Designing an antibody Fv against a clostridial single-stranded DNA-binding protein

The target, a single-stranded DNA-binding protein from an unclassified Clostridium, or possibly one domain of it: MEELKSKVTLSGILSGVSTPINYIPSMYESTIAVKRKNGEFDFIQVVIPNGLLDGIDRSIKWVQVSGLLRSRQVIEYGRTRLRIYVYVSEIKNIEESAVGENQITILGSIKGMPMIKDLLPSNMVVNLSVSIDRHGNEKIIDCIPCVLWSNVAKSAAFLRDGDIVTICGRMQSRSFFDKKIRLWRIVNEIAVNHFTVIKRKARVRKKNEQGIN

The starting antibody Fv: VH: DVQLQESGPSLVKPSQTLSLTCSVTGDSITKGYSSWIRKFPGNRLEYMGYVLSSGSVYYNPSLKSRISITRDTSKNQYYLDLNSVTTEDTATYYCANRGLNYWGQGTLVTVSA VL: DIVLTQSPATLSVTPGNSVSLSCRASQSVENYLHWYQQKSHESPRLLIKAASQRMSGIPSRFSGSGSGTDFTLSINSVETEDFGMYFCQQDDKRPHTFGGGTKLEIK

Predicted complex (target, then binder):
């Protein structure tokens, strides 16, 4: 039985369904443009099971999606890259709205060590990765890039590999021009609002451990 | 397998209400949107309207004052009512589900005195 | 309302030859243009979704192309079972509309 380890709710404008995913012919890639309060957009990658699109009127572009956060490896310019997307479990037409819903909840474990990006003392940035066991059976592990700022970042700097956390935040997009392919590219990540440590991973406690922690 | 079957009268008098039922098996009408389409003599198709998985309806404006689409999710059926028919409503009526992915066999309805 | 104009109205072809059917929209429908086949005494059957996405079970000799206002259904090496009516349909804008159809018949 799959245990739900993430919950994503987004609302915004669904762009045209681009193509079926070749390795999963019943799935379609698309993008939801989620409007922020300041009028800017986050462009969020979604993967939609074919049957779900049958439940909406595509002439109404405004939708709300709910689903799970997943990751996949892609090969870009001979390099393996990690990309995240929303695996959509529900989609419906909604009335047009000025501000899009963007809510993410994650229960997962810290992967590796937090990477500290010191800009200024008041603007500390921490990058970290959160692992999610997709099916609870250790066969598929999703790796979720998270970004934290300021006081949230300061608290996160003490996290260690294997710590179990809950994270609340939003999905966001960054765009950059990729000169090699002469295309703008969009990457998605989690902007963390807050987190809670549920359980710290047990540290090695053999007789050799002499330090104070 | 998904199967759709239209049922209702094959002959309706002018000014009466044409009422049809679409019975769906092998799929739930709540998981996609359910449509009514008609094909006139001469092979012209008209999208009459549909009901979304949420239960919200849309009607072609050409029929808006005369058309009603309803459903009974417990029976997995949906219905077409077309009021005040004339001979110009003579057509083969189709139900379709998952948008237009699955079609019924169609039923010819003749409007004649 | 978006008008979909299909041409030609009738296309006579010898089996084995290839054909192309045209659908033109009165305004852009992006890629929300779909192709259906209706053989004699049968209901319509979805062939191509979203301009170019061939449905499961549809022979590879069918392909679709185009975007915006101009769309083409191609049948490579027509077989005797392909004769019948072909309709395009758009669901980009309400009301959803169909083209007038192209009859594919044996020459």
């Amino acid at each position: 039985m799959e245990e739900l380890k993430s919950k994503v709710t987004l609302s915004g404008i669904l762009s045209g369904v681009s193509t079926p995913i070749n390795y999963i012919p019943s799935m379609y890639e698309s993008t939801i443009a989620v409007k922020r309060k300041n009028g800017e957009f986050d462009f969020i990658q979604v993967v939609i099971p074919n049957g779900l699109l049958d439940g909406i009127d595509r002439s109404i572009k405004w939708v709300q999606v709910s689903g799970l956060l997943r990751s996949r490896q892609v090969i870009e310019y001979g390099r393996t890259r990690l990309r995240i997307y929303v695996y959509v479990s529900e989609i419906k037409n909604i009335e047009e709205s000025a501000v899009g819903e963007n809510q993410i909840t994650i229960l997962g474990s810290i992967k590796g060590m937090p990477m500290i990006k010191d800009l200024l003392p008041s603007n500390m940035v921490v990058n970290l990765s959160v692992s999610i066991d997709r099916h609870g059976n250790e066969k598929i592990i999703d790796c979720i890039p998270c970004v934290l700022w300021s006081n949230v970042a300061k608290s996160a700097a003490f996290l260690r590999d294997g710590d179990i956390v809950t994270i609340c935040g939003r999905m966001q997009s960054r765009s950059f021009f990729d000169k090699k392919i002469r295309l703008w590219r969009i990457v998605n990540e989690i902007a963390v609002n807050h987190f809670t440590v549920i359980k710290r991973k047990a540290r090695v406690r053999k007789k050799n451990e002499q330090g104070i922690n | 397998d998904v199967q759709l079957q239209e049922s209702g009268p094959s002959l309706v008098k002018p000014s009466q209400t044409l009422s049809l039922t679409c019975s769906v098996t092998g799929d739930s009408i709540t998981k996609g949107y359910s449509s009514w389409i008609r094909k006139f003599p001469g092979n012209r198709l008209e999208y009459m309207g549909y009901v979304l998985s949420s239960g919200s309806v849309y009607y072609n404006p050409s029929l808006k004052s005369r058309i009603s689409i309803t459903r009974d999710t417990s029976k997995n059926q949906y219905y077409l009512d077309l009021n005040s028919v004339t001979t110009e409503d003579t057509a083969t009526y189709y139900c379709a589900n998952r948008g237009l992915n699955y079609w019924g066999q169609g039923t010819l309805v003749t409007v004649s005195a | 309302d978006i008008v979909l104009t299909q041409s030609p109205a009738t296309l006579s072809v010898t089996p084995g030859n290839s054909v192309s059917l045209s659908c033109r929209a009165s305004q852009s429908v992006e890629n929300y243009l779909h192709w259906y086949q209706q053989k004699s005494h049968e209901s319509p059957r979805l062939l191509i979704k979203a301009a170019s996405q061939r449905m499961s079970g549809i022979p590879s000799r069918f392909s679709g192309s185009g975007s915006g206002t101009d769309f083409t259904l191609s049948i490579n090496s027509v077989e005797t079972e392909d004769f019948g009516m072909y309709f395009c349909q758009q669901d980009d804008k309400r009301p959803h509309t169909f083209g007038g159809g192209t009859k594919l018949e044996i020459k």

The site comprises the target's Ser15–Thr19 loop, strand residues Leu14 and Tyr28, a helical turn at Leu53–Gly55, and the Ile56–Lys61 loop. Antibody residues carry H: or L: for the heavy or light chain, target residues have no prefix, and numbering is sequential along each chain. Every structure and verdict here is computed, with no affinity measured.

At the outset, H:Arg98 and L:Lys49 pair with Asp54, L:Arg94 with Asp57, and L:Asp92 with Lys61, while L:Tyr32 rests against Arg58. Each variant is made from, and compared with, the best design so far, called the template.

What does L:p.Gln53Asn/L:p.Asp92Gly do to the starting design?

Prediction: The modelled interface is essentially unchanged. L:Gln53, in CDR-L2, packs against Tyr28 and hydrogen-bonds to it, whereas the shorter Asn only grazes Tyr28 and Pro20. In CDR-L3, Gly gives up the salt bridge from L:Asp92 to Lys61. These interactions seem dispensable here, though the contacts do not show what offsets their loss. The template stays.

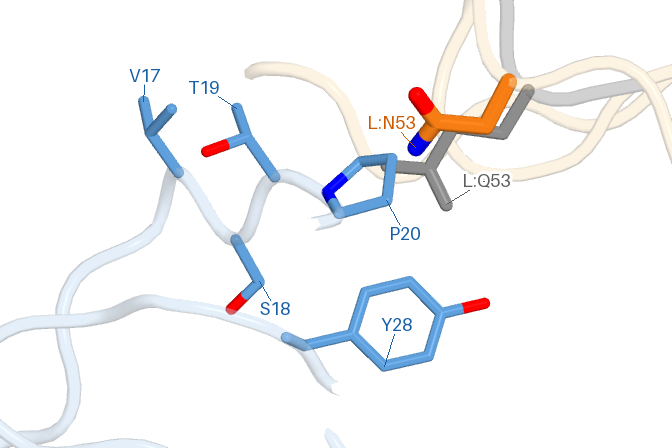
L:p.Gln53Asn near Thr19, Pro20 and Tyr28, with the old side chain gray, the new one orange and target residues blue. These views use one predicted model apiece and draw its polar contacts as dashes; the text goes by what most predictions agree on, which may be fewer bonds.

How does H:p.Tyr33Asp/L:p.Tyr32Phe compare?

Prediction: It is inferior by the score and is not kept. In the template, H:Tyr33 of CDR-H1 lies against Asp54 and Ile56, with a backbone hydrogen bond to Asp54, and L:Tyr32 of CDR-L1 covers Arg58. The variant has no reliable placement, so its contacts are unknown. Putting a carboxylate beside Asp54 could be repulsive, but the hydroxyl lost from L:Tyr32 may also matter.

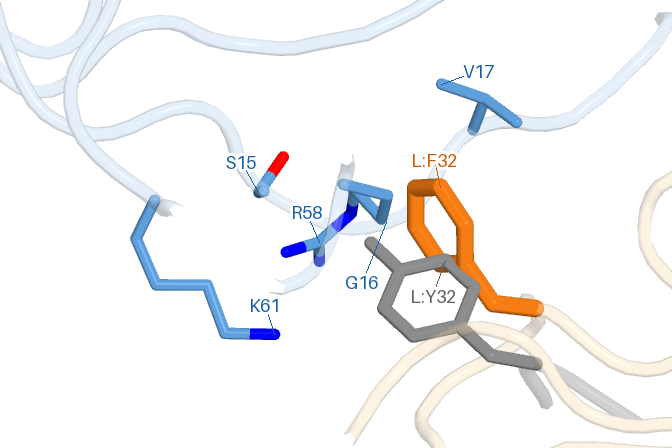
L:p.Tyr32Phe beside Ser15, Gly16 and Arg58.

What follows from H:p.Leu52Phe/L:p.Ala50Tyr/L:p.Asp91Ile?

Prediction: The modelled interface deteriorates sharply, leaving no trustworthy pose, and the template stands. H:Leu52 in CDR-H2 packs against Asp57, where a larger, rigid ring might not fit. L:Ala50 has no stable contact, and L:Asp91 only brushes Arg58 and Ser59. With three mutations together, crowding at H:52 is just one possibility.

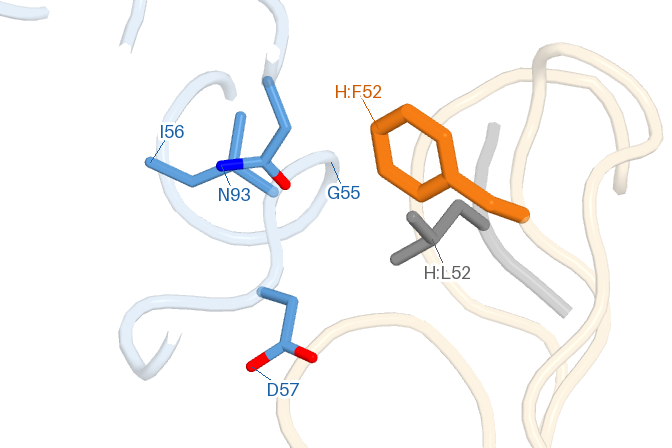
H:p.Leu52Phe near Gly55, Ile56 and Asp57, with the variant overlaid on the earlier pose.

What is the effect of H:p.Arg98Lys/L:p.Tyr32Gly/L:p.Arg94Ser?

Prediction: The variant is far inferior by the score and is dropped. Lys retains the charge that H:Arg98 in CDR-H3 offers Asp54, but lacks its broad guanidinium group. Gly removes the ring against Arg58, and Ser can neither form the salt bridge of L:Arg94 to Asp57 nor match its reach toward Ile60. Disturbing these supports together plausibly explains why no dependable complex emerges.

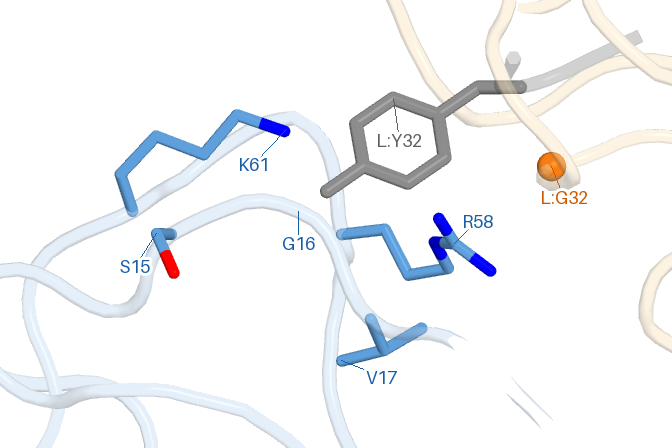
L:p.Tyr32Gly with Ser15, Gly16 and Arg58.

How does the interface respond to H:p.Asn101Arg/L:p.Asp92Glu?

Prediction: A large deterioration follows in the model, so neither mutation is retained. H:Asn101 in CDR-H3 sits just within reach of Asp54, and L:Asp92 pairs with Lys61. Both replacements look compatible by charge, yet the variant cannot be placed with confidence. The contacts do not explain this, although Arg may be too bulky for H:101.

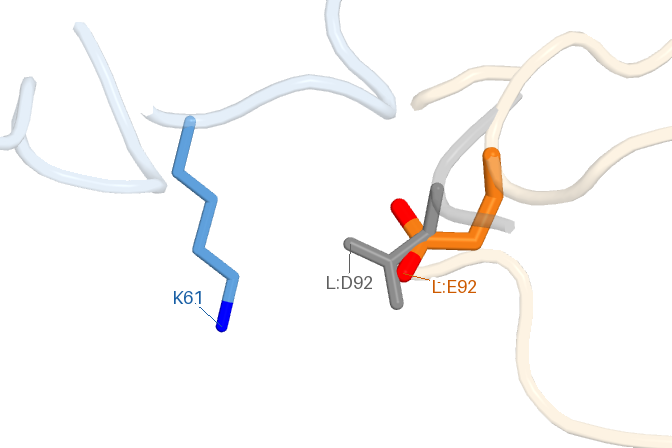
L:p.Asp92Glu next to Lys61.

What happens with H:p.Tyr33Phe/L:p.Ala50Tyr?

Prediction: The modelled interface improves, and this variant becomes the template. H:Phe33 still packs against Ile56, though the contacts with Asp54 are gone. Where L:Ala50 made no lasting contact, Tyr lies against Val17, Tyr28, Leu53 and Arg58 and hydrogen-bonds to Arg58. L:Asp92 also gains a backbone hydrogen bond to Lys61.

Covering this largely hydrophobic patch with a ring is a likely source of the gain, but neither mutation is tested alone. L:Tyr50 also appears in the inferior variant with H:Phe52, so its companions evidently matter.

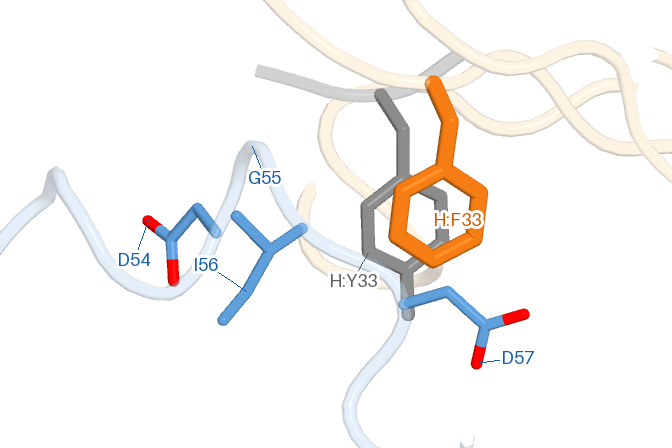
H:p.Tyr33Phe alongside Asp54, Gly55, Ile56 and Asp57.

How does L:p.Tyr32Phe/L:p.Arg94Thr fare on this template?

Prediction: It is markedly inferior by the score, with no credible pose, and is set aside. L:Tyr32 now hydrogen-bonds to the Ser15 backbone and packs against Gly16 and Arg58. Phe keeps the ring but has no hydroxyl to offer, while the short, neutral Thr cannot replace the salt bridge from L:Arg94 to Asp57. Either loss could be responsible.

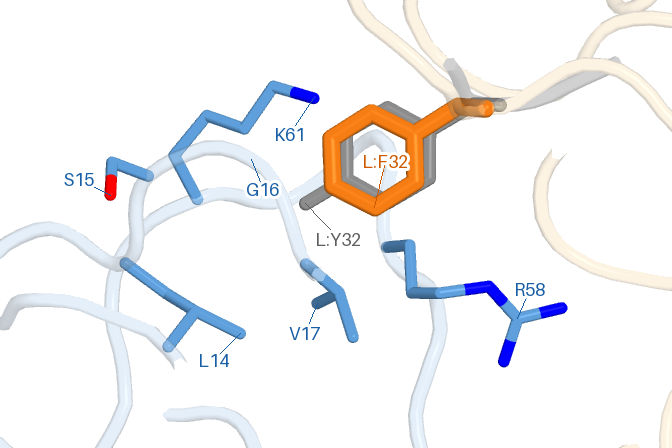
L:p.Tyr32Phe near Leu14, Ser15, Gly16 and Arg58.

What comes of H:p.Asn101Glu/L:p.Glu30Ser/L:p.Asp91His?

Prediction: The modelled interface deteriorates greatly, and the template is unchanged. In the template, H:Asn101 hydrogen-bonds to Asp54, and L:Glu30 to the Gly16 backbone. L:Asp91 packs and forms a salt bridge with Arg58, and its backbone bonds to that of Ser59. The variant's placement is too uncertain to read, but Glu at H:101 could repel Asp54, and His may fit poorly beside Arg58.

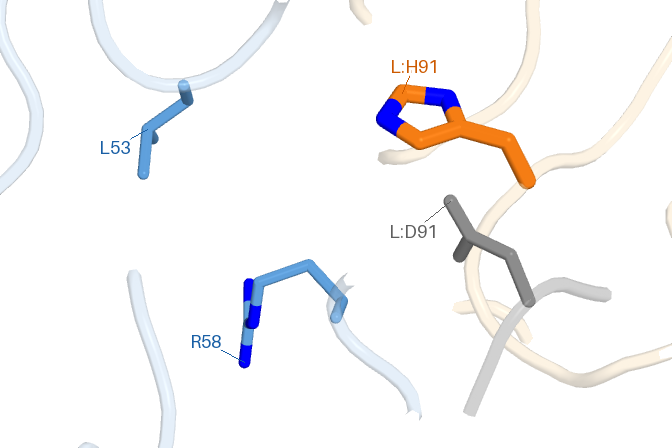
L:p.Asp91His with Leu53 and Arg58.

What does L:p.Asp91Tyr/L:p.Asp92Tyr do?

Prediction: This pair is much inferior by the score and is not adopted. The neighboring CDR-L3 carboxylates face Arg58 and Lys61, respectively. Two tyrosines remove both charges and add considerable bulk, either of which might account for the lack of a convincing pose.

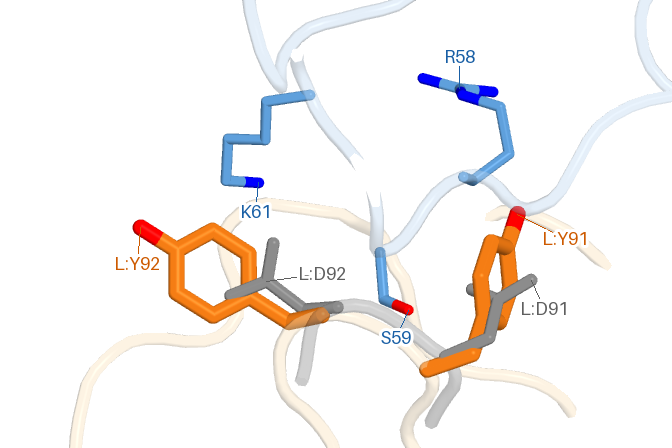
L:p.Asp91Tyr/L:p.Asp92Tyr facing Arg58, Ser59 and Lys61.

How does L:p.Glu30Leu/L:p.Gln53Asn/L:p.Asp91Ile compare with the template?

Prediction: It is superior by the score, and all three mutations carry forward. Yet each gives up polar contacts. L:Leu30 loses the hydrogen bond to Gly16, L:Asn53 packs against Tyr28 without bonding to it, and L:Ile91 merely skims Arg58 and Ser59.

The gains lie nearby: L:Asp92 now pairs with Arg58 as well as Lys61, and L:Arg94 packs against Ser59 and hydrogen-bonds to it. CDR-L3 may therefore settle more favorably, though no single mutation can be credited. Since L:Ile91 is acceptable here, an acid at L:91 is not required, and the earlier His and Tyr may instead be the wrong shape.

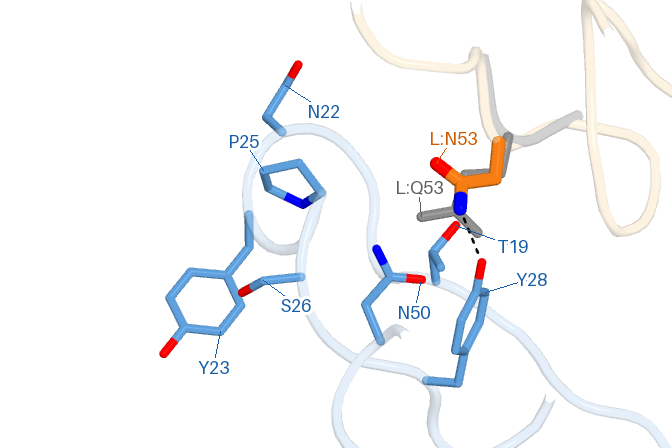
L:p.Gln53Asn near Thr19, Pro25 and Tyr28.

What results from H:p.Phe33Tyr/L:p.Leu30Tyr/L:p.Asn53Gln?

Prediction: The modelled interface deteriorates severely, with no reliable pose, and the template holds. H:Phe33 packs against Ile56 and Asp57, L:Leu30 lightly touches Gly16 and Arg58, and L:Asn53 rests on Tyr28. Every replacement is larger, which might crowd the site. However, H:Tyr33 and L:Gln53 are both accommodated in the starting design, so the cause is unclear.

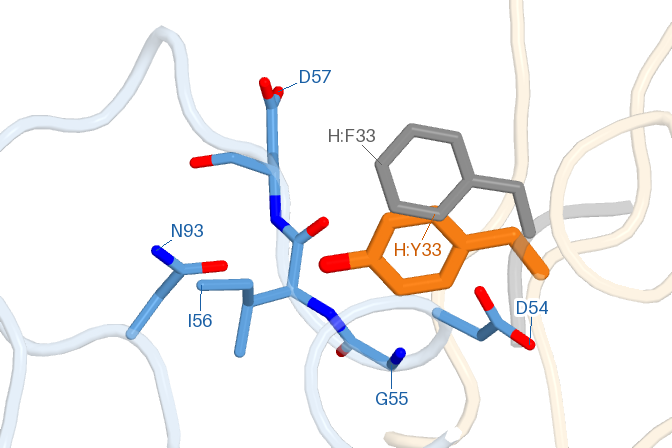
H:p.Phe33Tyr near Asp54, Ile56 and Asp57, with the variant superimposed on the earlier pose.

What is the effect of H:p.Phe33Tyr/L:p.Tyr50Ala/L:p.Asn53Gln?

Prediction: By the score it is far inferior, and it is discarded. All three positions return to their starting residues, and Ala cannot cover Val17, Tyr28 and Leu53 as L:Tyr50 does. No firm pose emerges. What remains is the starting design plus L:Leu30 and L:Ile91, suggesting that those two work only with support from other changes.

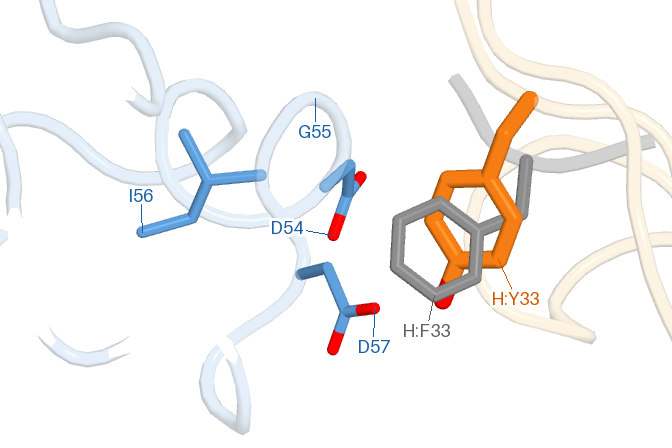
H:p.Phe33Tyr beside Gly55, Ile56 and Asp57.

How does the template respond to H:p.Phe33Leu/L:p.Tyr50Lys/L:p.Ile91Val?

Prediction: The modelled interface deteriorates heavily, and none of these mutations is kept. Leu offers less surface to Ile56 and Asp57, Val shortens a side chain that hardly reaches Arg58, and Lys brings a charge to the hydrophobic patch under L:Tyr50. Losing the two rings is a reasonable explanation, but the pose is too uncertain to confirm it.

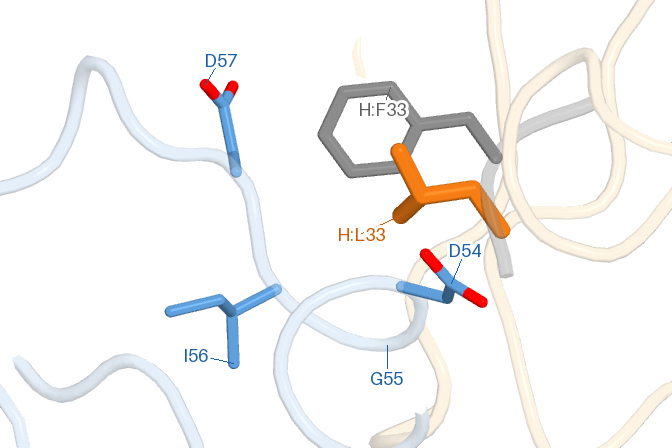
H:p.Phe33Leu with Asp54, Gly55, Ile56 and Asp57.

What happens with L:p.Ser52Gly/L:p.Asp92Glu/L:p.His96Lys?

Prediction: The modelled interface improves, giving a new template. L:His96 in CDR-L3 only grazes Asp57 and Ser59, whereas Lys, longer and more reliably charged, forms a salt bridge with Asp57. L:Glu92 preserves the links to Arg58 and Lys61, and L:Gly52 loses just a glancing contact with Thr19. L:Tyr32 also gains a hydrogen bond to Arg58, and L:Ile91 now packs against that residue.

The new charge pair is a plausible contributor, although it is not isolated. L:Glu92 is tolerated here, so its earlier setback probably reflects H:Arg101 or the different template.

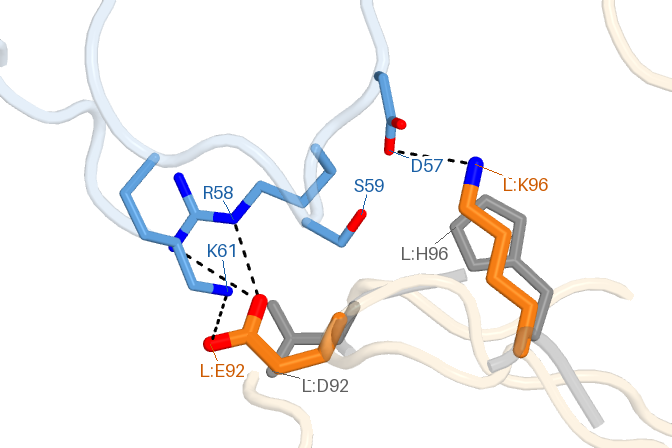
L:p.Asp92Glu/L:p.His96Lys facing Asp57, Arg58, Ser59 and Lys61.

That variant is the best overall. It is far superior to the start by the score, although its predicted interface is only moderately confident.

Its sequence: VH: DVQLQESGPSLVKPSQTLSLTCSVTGDSITKGFSSWIRKFPGNRLEYMGYVLSSGSVYYNPSLKSRISITRDTSKNQYYLDLNSVTTEDTATYYCANRGLNYWGQGTLVTVSA VL: DIVLTQSPATLSVTPGNSVSLSCRASQSVLNYLHWYQQKSHESPRLLIKYAGNRMSGIPSRFSGSGSGTDFTLSINSVETEDFGMYFCQQIEKRPKTFGGGTKLEIK

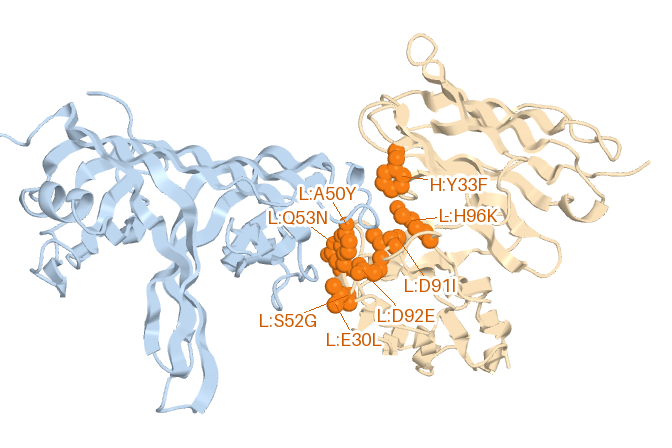
The whole final complex, with the target pale blue, the antibody pale orange and side chains that differ from the start as orange spheres.

For this target, the predictions favor matched charges along Asp54–Lys61. Asp57 takes the basic L:Arg94 and L:Lys96, plus a hydrogen bond from H:Tyr50. Asp54 takes L:Lys49 and the small, neutral H:Asn101. Arg58 and Lys61 share an acid at L:92, with branched, hydrophobic L:Ile91 against Arg58.

They also favor aromatic rings around those charges: L:Tyr50 over Val17, Tyr28 and Leu53, H:Phe33 by Gly55, and L:Tyr32 between Ser15 and Arg58, with its hydroxyl intact. L:Asn31 bonds to the Val17 backbone, and L:Asn53 adds packing on Tyr28.

The predictions disfavor variants that replace L:Tyr32 or L:Arg94, remove the ring at H:33 or L:50, put long charged residues at H:101, or bring rings into H:52 or L:91. Because these mutations always come with others, each warning is provisional.